# Tuning a minibinder against cytosine deaminase

The target is cytosine deaminase: MPFDDEKGMQIAYEEALAGYNEGGIPIGACLIHEDGRVIGRGHNMRVQRGSMTLHAEISCFENCGRLPASITSKCTLYSTLSPCTMCTGSALLFKIPRVVFGENQTFVGGEDWLAKHKVKVINVQDQRCKDIMAKFIKEHPEIWNEDIGE

The starting minibinder is: QPDIFYEFMSPADQEAYDRLNAKMFSGEGLSPAEGAELYAILRRAMQARRDNPEEAARQLDDFIEELRR

Computed backbone of the complex, before any changes:
């Protein structure tokens, strides 16, 4: 069954909106199995939980629960933003074969690292994802700088 | 296929989830209030799944067994 990337990006974007409405960084993610089942979703929780590690992708993985590679190796990870080094390493560890993200104009993460390990990487250039990040950064530049290690 | 969180929703939450999820993909999108409602449903379901690890493990076993068929 082919992946529905419009569905995956819509879910990731709704997570980003939820994060924004909570006062947090508007980055969302979801994990979808090749059978179409959503097996995880989440958003950046730096502000909401006082966390330095709960980027959208990590939040998504925590919400998946205890999954073996036999499941995660058949999934696509969707994120509204190019995944950082930490999240890239996690995707590689979990043997996720396909990563789709909304934009990399705000931030360029581990895209090259993923590609070198034969992960399929797709940037859909989703203007909604760019716009909500630009709005947040204008409002709270210090919070964004913290999240990217600056 | 429904989210893995669906079976951890109350019947009322499942009904609302089905309506909101369908609307989310309809092209109209969700209003801010509808988005907040959907997220509240999902948060409750995620928490219920975390609170019931044996049930979550059985769900995972069933999922793996489905993939073998």
């Amino acid at each position: 069954m082919p992946f529905d990337d419009e569905k995956g990006m819509q879910i990731a974007y709704e997570e980003a909106l939820a994060g924004y409405n909570e006062g947090g960084i508007p980055i969302g993610a979801c994990l979808i199995h090749e059978d179409g089942r959503v097996i995880g979703r989440g958003h950046n929780m730096r502000v909401q939980r006082g966390s330095m590690t709960l980027h959208a992708e990590i939040s998504c993985f925590e919400n998946c629960g205890r999954l073996p590679a036999s499941i995660t190796s058949k999934c696509t990870l969707y994120s509204t933003l190019s995944p950082c080094t930490m999240c890239t390493g996690s995707a590689l560890l979990f043997k996720i074969p396909r990563v789709v993200f909304g934009e990399n104009q705000t931030f360029v993460g581990g895209e090259d690292w993923l590609a070198k390990h034969k992960v399929k990487v797709i940037n859909v250039q989703d203007q909604r994802c760019k716009d909500i990040m630009a709005k947040f950064i204008k409002e709270h530049p210090e919070i964004w700088n913290e999240d990217i290690g600056e | 296929q429904p989210d893995i969180f669906y079976e951890f929703m109350s019947p009322a939450d499942q009904e609302a989830y089905d309506r909101l999820n369908a609307k989310m993909f309809s092209g109209e999108g969700l209003s801010p209030a509808e988005g907040a409602e959907l997220y509240a449903i999902l948060r409750r379901a995620m928490q219920a799944r975390r609170d019931n690890p044996e049930e979550a493990a059985r769900q995972l076993d069933d999922f793996i067994e489905e993939l073998r068929r």

Every structure and outcome here is a prediction, with no binding measurements behind it.

## 1. What does L67Q do?

L67, in the binder's third helix, rests against the target's H33.

Result: Predicted binding is essentially unchanged, so the starting design remains the running best. Glutamine keeps the contact and adds a hydrogen bond to H33, perhaps just offsetting the cost of shedding water from a polar group.

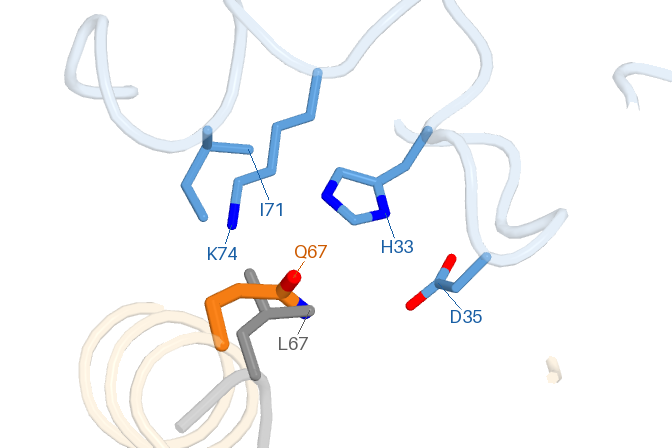
L67Q near target H33, D35, I71 and K74, with the old side chain gray, the new one orange and target residues blue. Each close-up shows one of several predicted models, with close polar atoms joined by dashes; the discussion ignores those that don't recur across predictions.

## 2. How does Y39V + R49I + I64Y fare?

In the binder's second helix, Y39 lies against target A18 and H43, and R49 hydrogen-bonds to the backbone of target C64. In the third, I64 touches target I71.

Result: Computed binding goes down sharply, and the variant is dropped. No reliable bound structure emerges. Isoleucine cannot make arginine's side-chain hydrogen bond, but any of the swaps could be responsible.

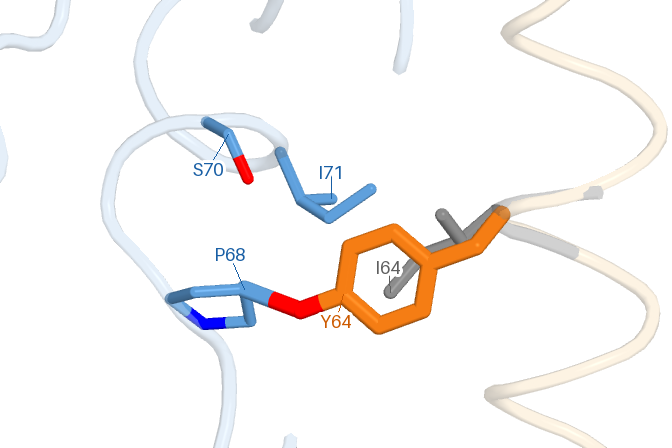
I64Y beside target P68, S70 and I71.

## 3. What happens with F25W?

F25, in the binder's first helix, nestles against target K7, Q10 and I11.

Result: Predicted binding is reduced, so F25 stays. Tryptophan reaches K7 and Q10 but loses I11, suggesting that the larger ring fits this patch less well. Other contacts loosen too, and a new salt bridge from binder R43 to target E22 does not compensate.

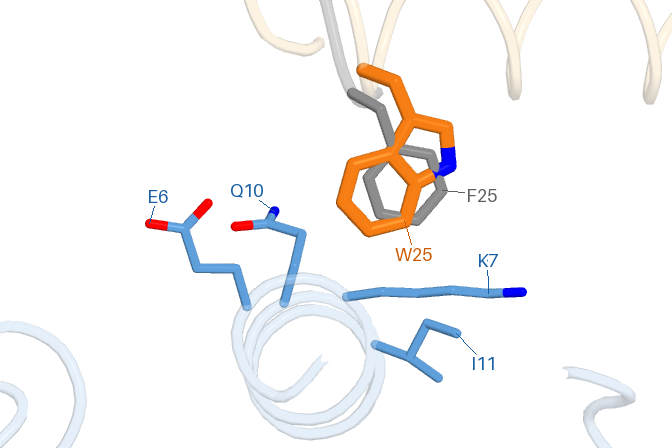
F25W with target E6, K7, Q10 and I11.

## 4. Where does Q1L + G35S + F63W lead?

Q1, at the binder's tip, touches target R37, while G35 in the second helix has no lasting partner. F63 in the third helix sits against target H33, R37, I39 and I71.

Result: Predicted binding is improved, making this the running best. L1 now reaches target D35 as well, and S35 hydrogen-bonds to target E14. W63 keeps the old ring's contacts and adds a hydrogen bond to D35. Serine's hydroxyl and tryptophan's ring NH both suit acidic partners, though no single swap can take the credit.

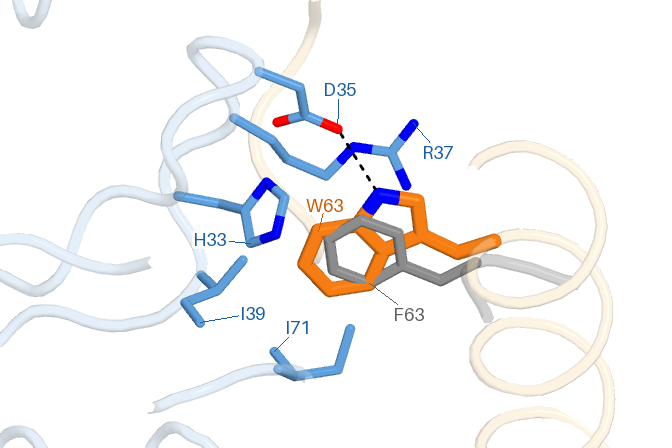
F63W among target H33, D35, R37, I39 and I71.

## 5. What about Y39Q?

The binder's Y39 leans on target A18 and H43 from the second helix.

Result: Computed binding goes up by a large margin, and Q39 joins the running best. Glutamine gives up H43, keeps A18 and hydrogen-bonds to target E15. A slim, flexible hydrogen-bond donor probably suits this glutamate-rich helix better than a bulky ring does.

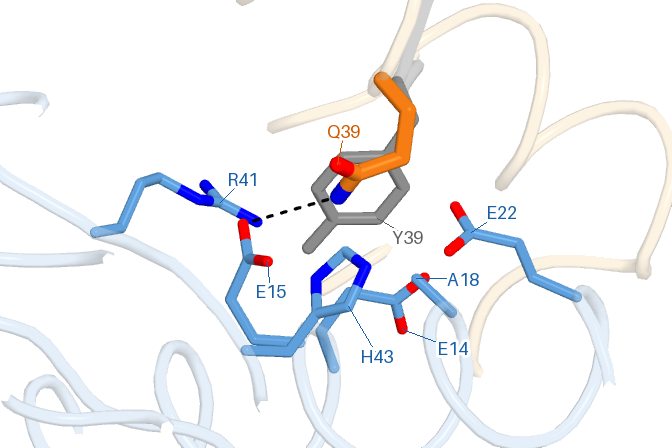
Y39Q facing target E14, E15, A18, E22, R41 and H43.

## 6. How does M46F compare?

M46, further along the binder's second helix, touches target N63.

Result: This swap improves predicted binding and is carried forward. Phenylalanine has the same partner, so the contacts alone do not explain the gain, though a rigid ring may cover N63 better. Elsewhere, binder D3 gains a hydrogen bond to the backbone of target V38, while L1 and L67 lose touch with target D35.

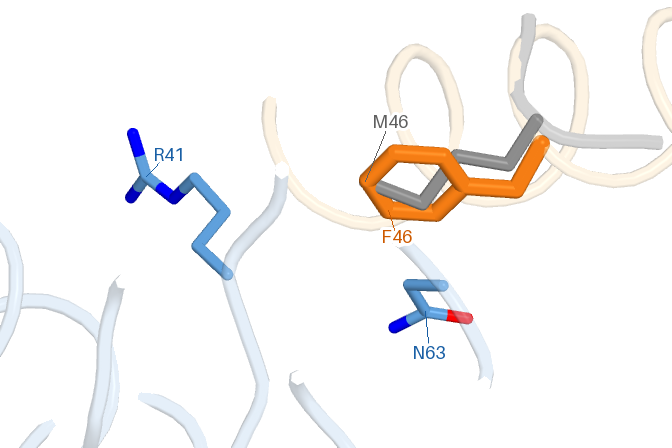
M46F next to target R41 and N63.

## 7. What comes of D3A + L42I + R49Q?

D3, in the binder's opening loop, touches target V38 and hydrogen-bonds to its backbone. In the second helix, L42 meets target R41, and R49 now hydrogen-bonds to the backbone at target N63 and C64.

Result: Predicted binding is greatly reduced, and the running best stands. A3 touches target N63 instead, I42 only grazes target M45, and Q49 finds no stable partner. Losing the hydrogen bonds to the target's backbone is a plausible cause, but the swaps cannot be separated.

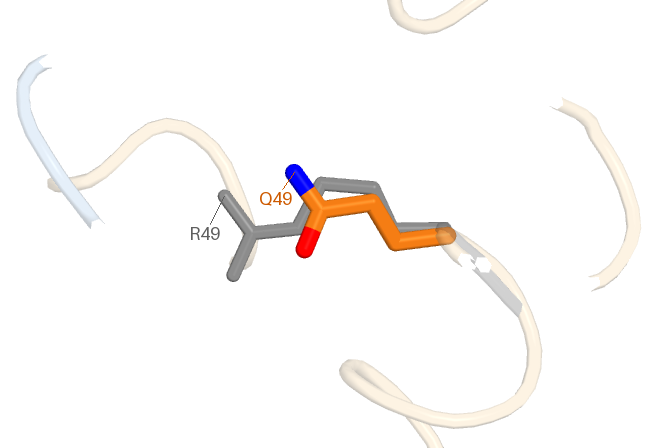
R49Q, with the old binder laid onto the new pose and no target residue close enough to draw.

## 8. What does P2Y change?

P2, in the binder's opening loop, only brushes target R37.

Result: Computed binding holds about level, and P2 is kept. Tyrosine makes equally little contact, so its extra surface apparently goes unused.

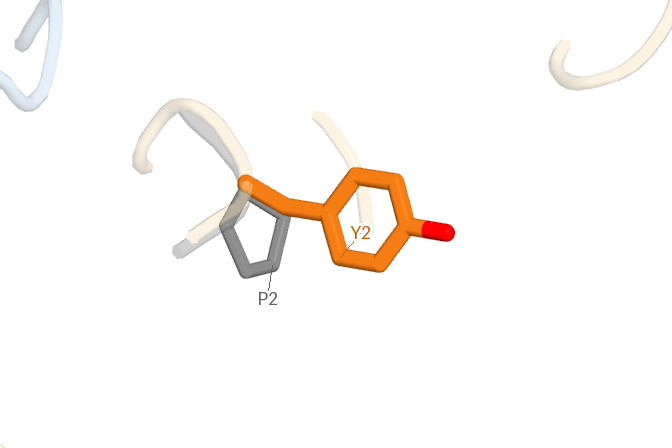
P2Y, with no target residue near enough to be drawn.

## 9. How does L30V + L38M + R49N turn out?

L30, in the loop after the binder's first helix, touches target E14. In the second helix, L38 skims target R41, and R49 holds the target backbone at N63 and C64.

Result: A steep drop in predicted binding rules this variant out, and no dependable pose is found. Asparagine may be too short to replace arginine, although the other swaps could contribute.

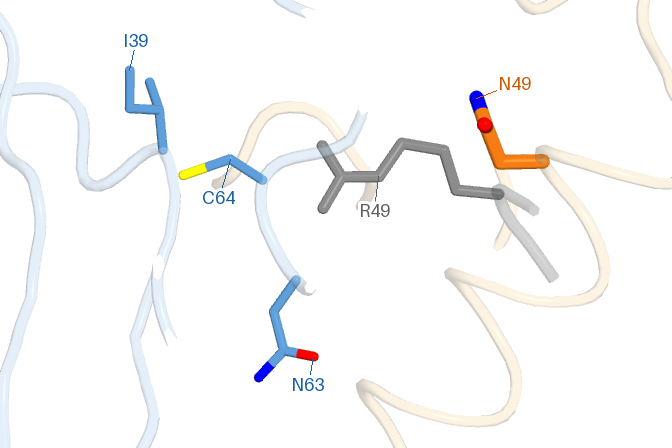
R49N near target I39, N63 and C64.

## 10. What follows from L1F + F5M + L38K?

In the binder's opening loop, L1 touches target R37, and F5 lies along the target strand at V38, I39 and G40. L38 has only a glancing contact with target R41.

Result: Computed binding goes far down, so nothing is kept. F1 leaves R37, and M5 only grazes the target. K38 forms a salt bridge with target E14 but also sits near the positive R41. The lost ring and the charge repulsion are both possible causes.

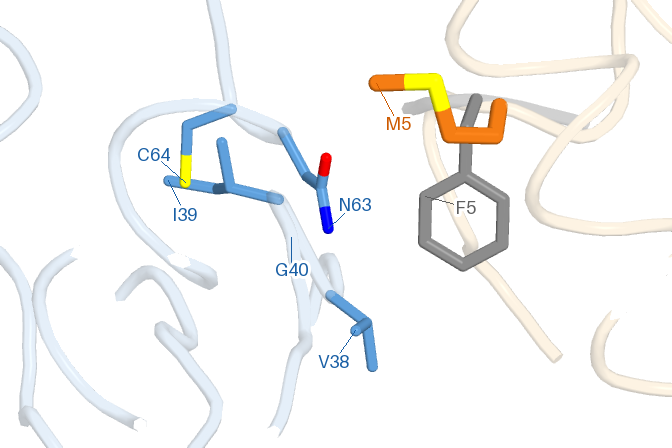
F5M with target V38, I39, G40, N63 and C64.

## 11. What is the effect of L1V + F5L + R49L?

Binder L1 rests on target R37, F5 covers target V38 to G40, and R49 bonds to the target backbone at N63 and C64.

Result: Predicted binding is heavily reduced, leaving the running best in place. The variant has no trustworthy pose to inspect. Leucine offers neither phenylalanine's flat face nor arginine's hydrogen-bond donors, and either loss might matter.

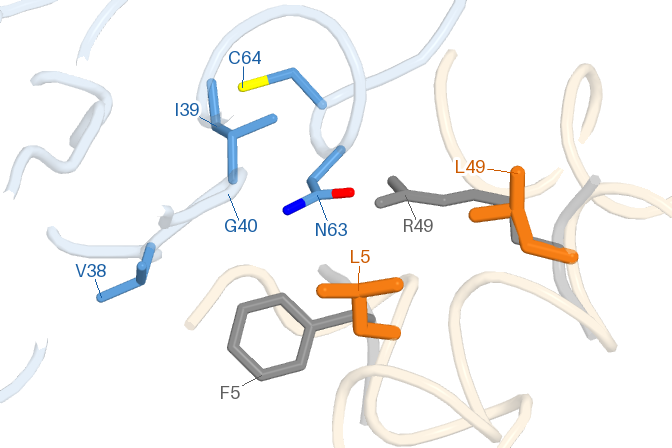
F5L + R49L laid onto the earlier design's pose, near target V38, I39, G40, N63 and C64.

## 12. What does M24N bring?

M24, in the binder's first helix, touches target E14 and hydrogen-bonds to target Q10 through its own backbone.

Result: Predicted binding is about the same, and M24 remains. Asparagine touches both residues and bonds to Q10 through its side chain, while binder D3 loses its bond to target V38. The position seems to accept polar and greasy residues alike.

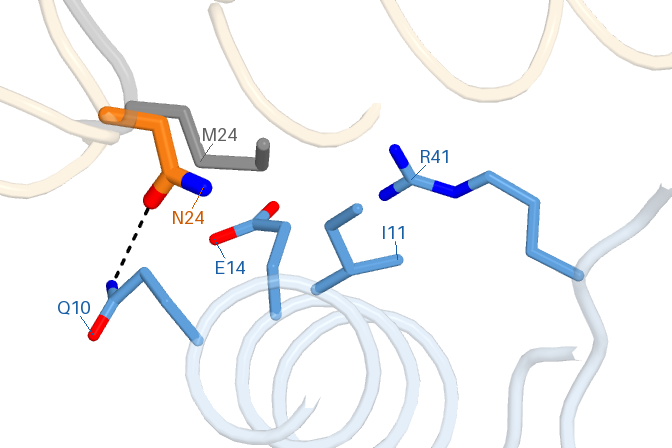
M24N beside target Q10, I11, E14 and R41.

## 13. How does R49N + I64V + E66D do?

Binder R49 reaches the target backbone at N63 and C64. In the third helix, I64 meets target I71, and E66 forms a salt bridge with target R37.

Result: The variant is discarded after a large fall in computed binding. N49 and V64 barely reach their partners, and D66 loses the salt bridge. Each swap keeps some of the old chemistry but shortens the side chain, suggesting that reach matters.

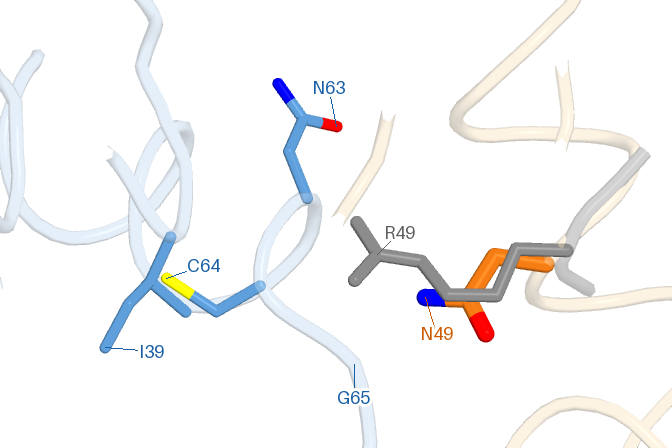
R49N with target I39, N63, C64 and G65.

## 14. What happens with P2K + I4Y + S35P?

Binder P2 brushes target R37. I4 touches target R37 and I39 and pairs backbone to backbone with V38, while S35 hydrogen-bonds to target E14.

Result: Computed binding barely moves, so the running best is retained. K2 stays peripheral, and P35 loses the hydrogen bond. Y4 preserves the backbone pairing and also reaches the target's L67. Gains and losses may cancel, or each may be small.

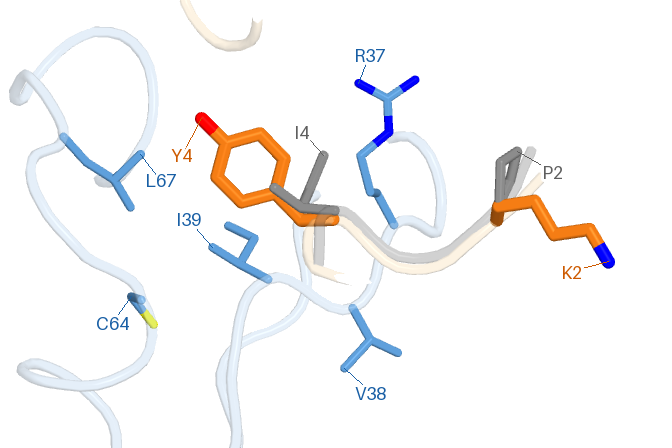
I4Y + P2K near target R37, V38, I39, C64 and L67.

## 15. Where does L1F + D3N + R49N land?

Binder L1 touches target R37. D3 and R49 hydrogen-bond to the target's backbone, D3 at V38 and R49 at N63 and C64.

Result: Predicted binding is reduced drastically, with no convincing pose, and the swaps are set aside. Every variant so far that replaces R49 has fallen steeply, which casts suspicion on that change, though it never comes alone.

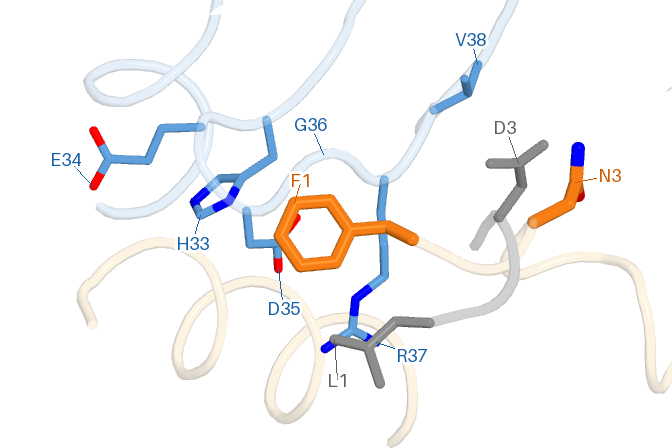
D3N + L1F laid onto the earlier design's pose, beside target H33 through V38.

## 16. What does L1F do alone?

L1, at the start of the binder's chain, lies against target R37.

Result: Predicted binding is effectively unchanged, and leucine stays. Phenylalanine makes the same contact. This suggests that the losses in variants 10 and 15 come from the other swaps or from their combination with it.

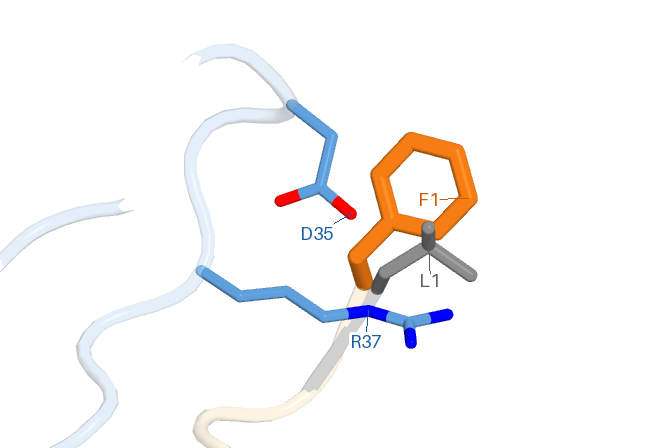
L1F next to target D35 and R37.

## 17. How does L67R fare?

The binder's L67 sits against target H33 at the end of the third helix.

Result: Computed binding goes down, so the swap is not adopted. Arginine leaves H33 and only skims target D35, forming no salt bridge, while binder D3 and F5 also lose contacts. Since glutamine kept H33 and was tolerated in variant 1, staying against that histidine probably matters more than being hydrophobic.

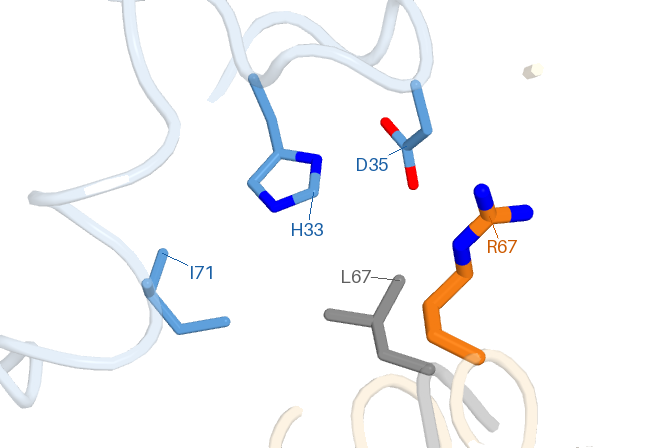
L67R near target H33, D35 and I71.

## 18. What about M24N + F25N + F46L?

In the binder's first helix, M24 contacts target Q10 and E14, and F25 covers target K7, Q10 and I11. F46 in the second helix rests on target N63.

Result: Predicted binding is reduced, and the running best holds. N24 hydrogen-bonds to Q10 and L46 still touches N63, but N25 has no lasting contact, and binder E66 loses its salt bridge. M24N alone made little difference, so losing one or both rings is the likelier cause.

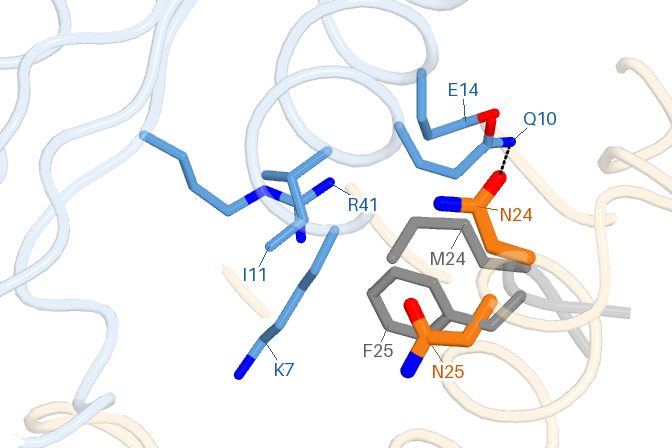
M24N + F25N with target K7, Q10, I11, E14 and R41.

## What this target wants from a binder

The best design overall is variant 6, carrying Q1L + G35S + Y39Q + M46F + F63W: LPDIFYEFMSPADQEAYDRLNAKMFSGEGLSPAESAELQAILRRAFQARRDNPEEAARQLDDWIEELRR

Its predicted binding is greatly improved over the start, and its interface is modelled with confidence.

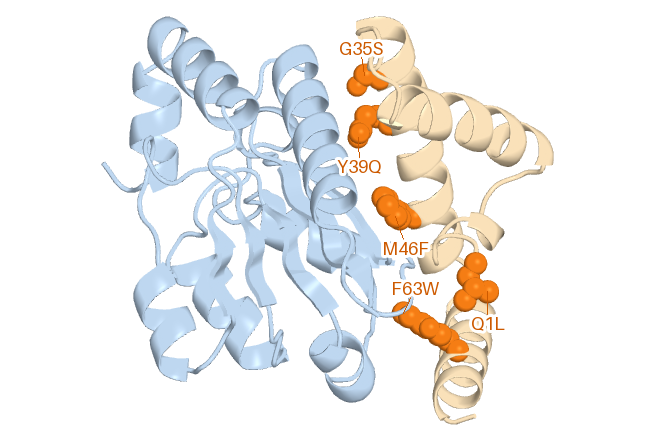
The final complex, with the target pale blue, the binder pale orange and side chains that differ from the start as orange spheres.

The predictions favor glutamine at binder position 39, bonding to target E15, which gives the largest gain from a lone swap. They also favor phenylalanine at 46 against target N63, and at 25 against target K7, Q10 and I11. Tryptophan at 63, by target H33, D35 and I39, is supported only as part of a combination.

Evidence from combined swaps also favors keeping the binder's long R49 on the target backbone at N63 and C64, its D3 and F5 along the target strand, and its E66 within reach of target R37. Binder position 4 pairs with that strand through its backbone, and position 67 accepts leucine or glutamine against target H33. Positions 1, 2 and 24 tolerate the alternatives tried alone.

The models argue against tryptophan at binder position 25 and arginine at 67. With less certainty, they discourage replacing R49 or F5, shortening side chains that span the interface, and placing a positive charge beside the target's R41.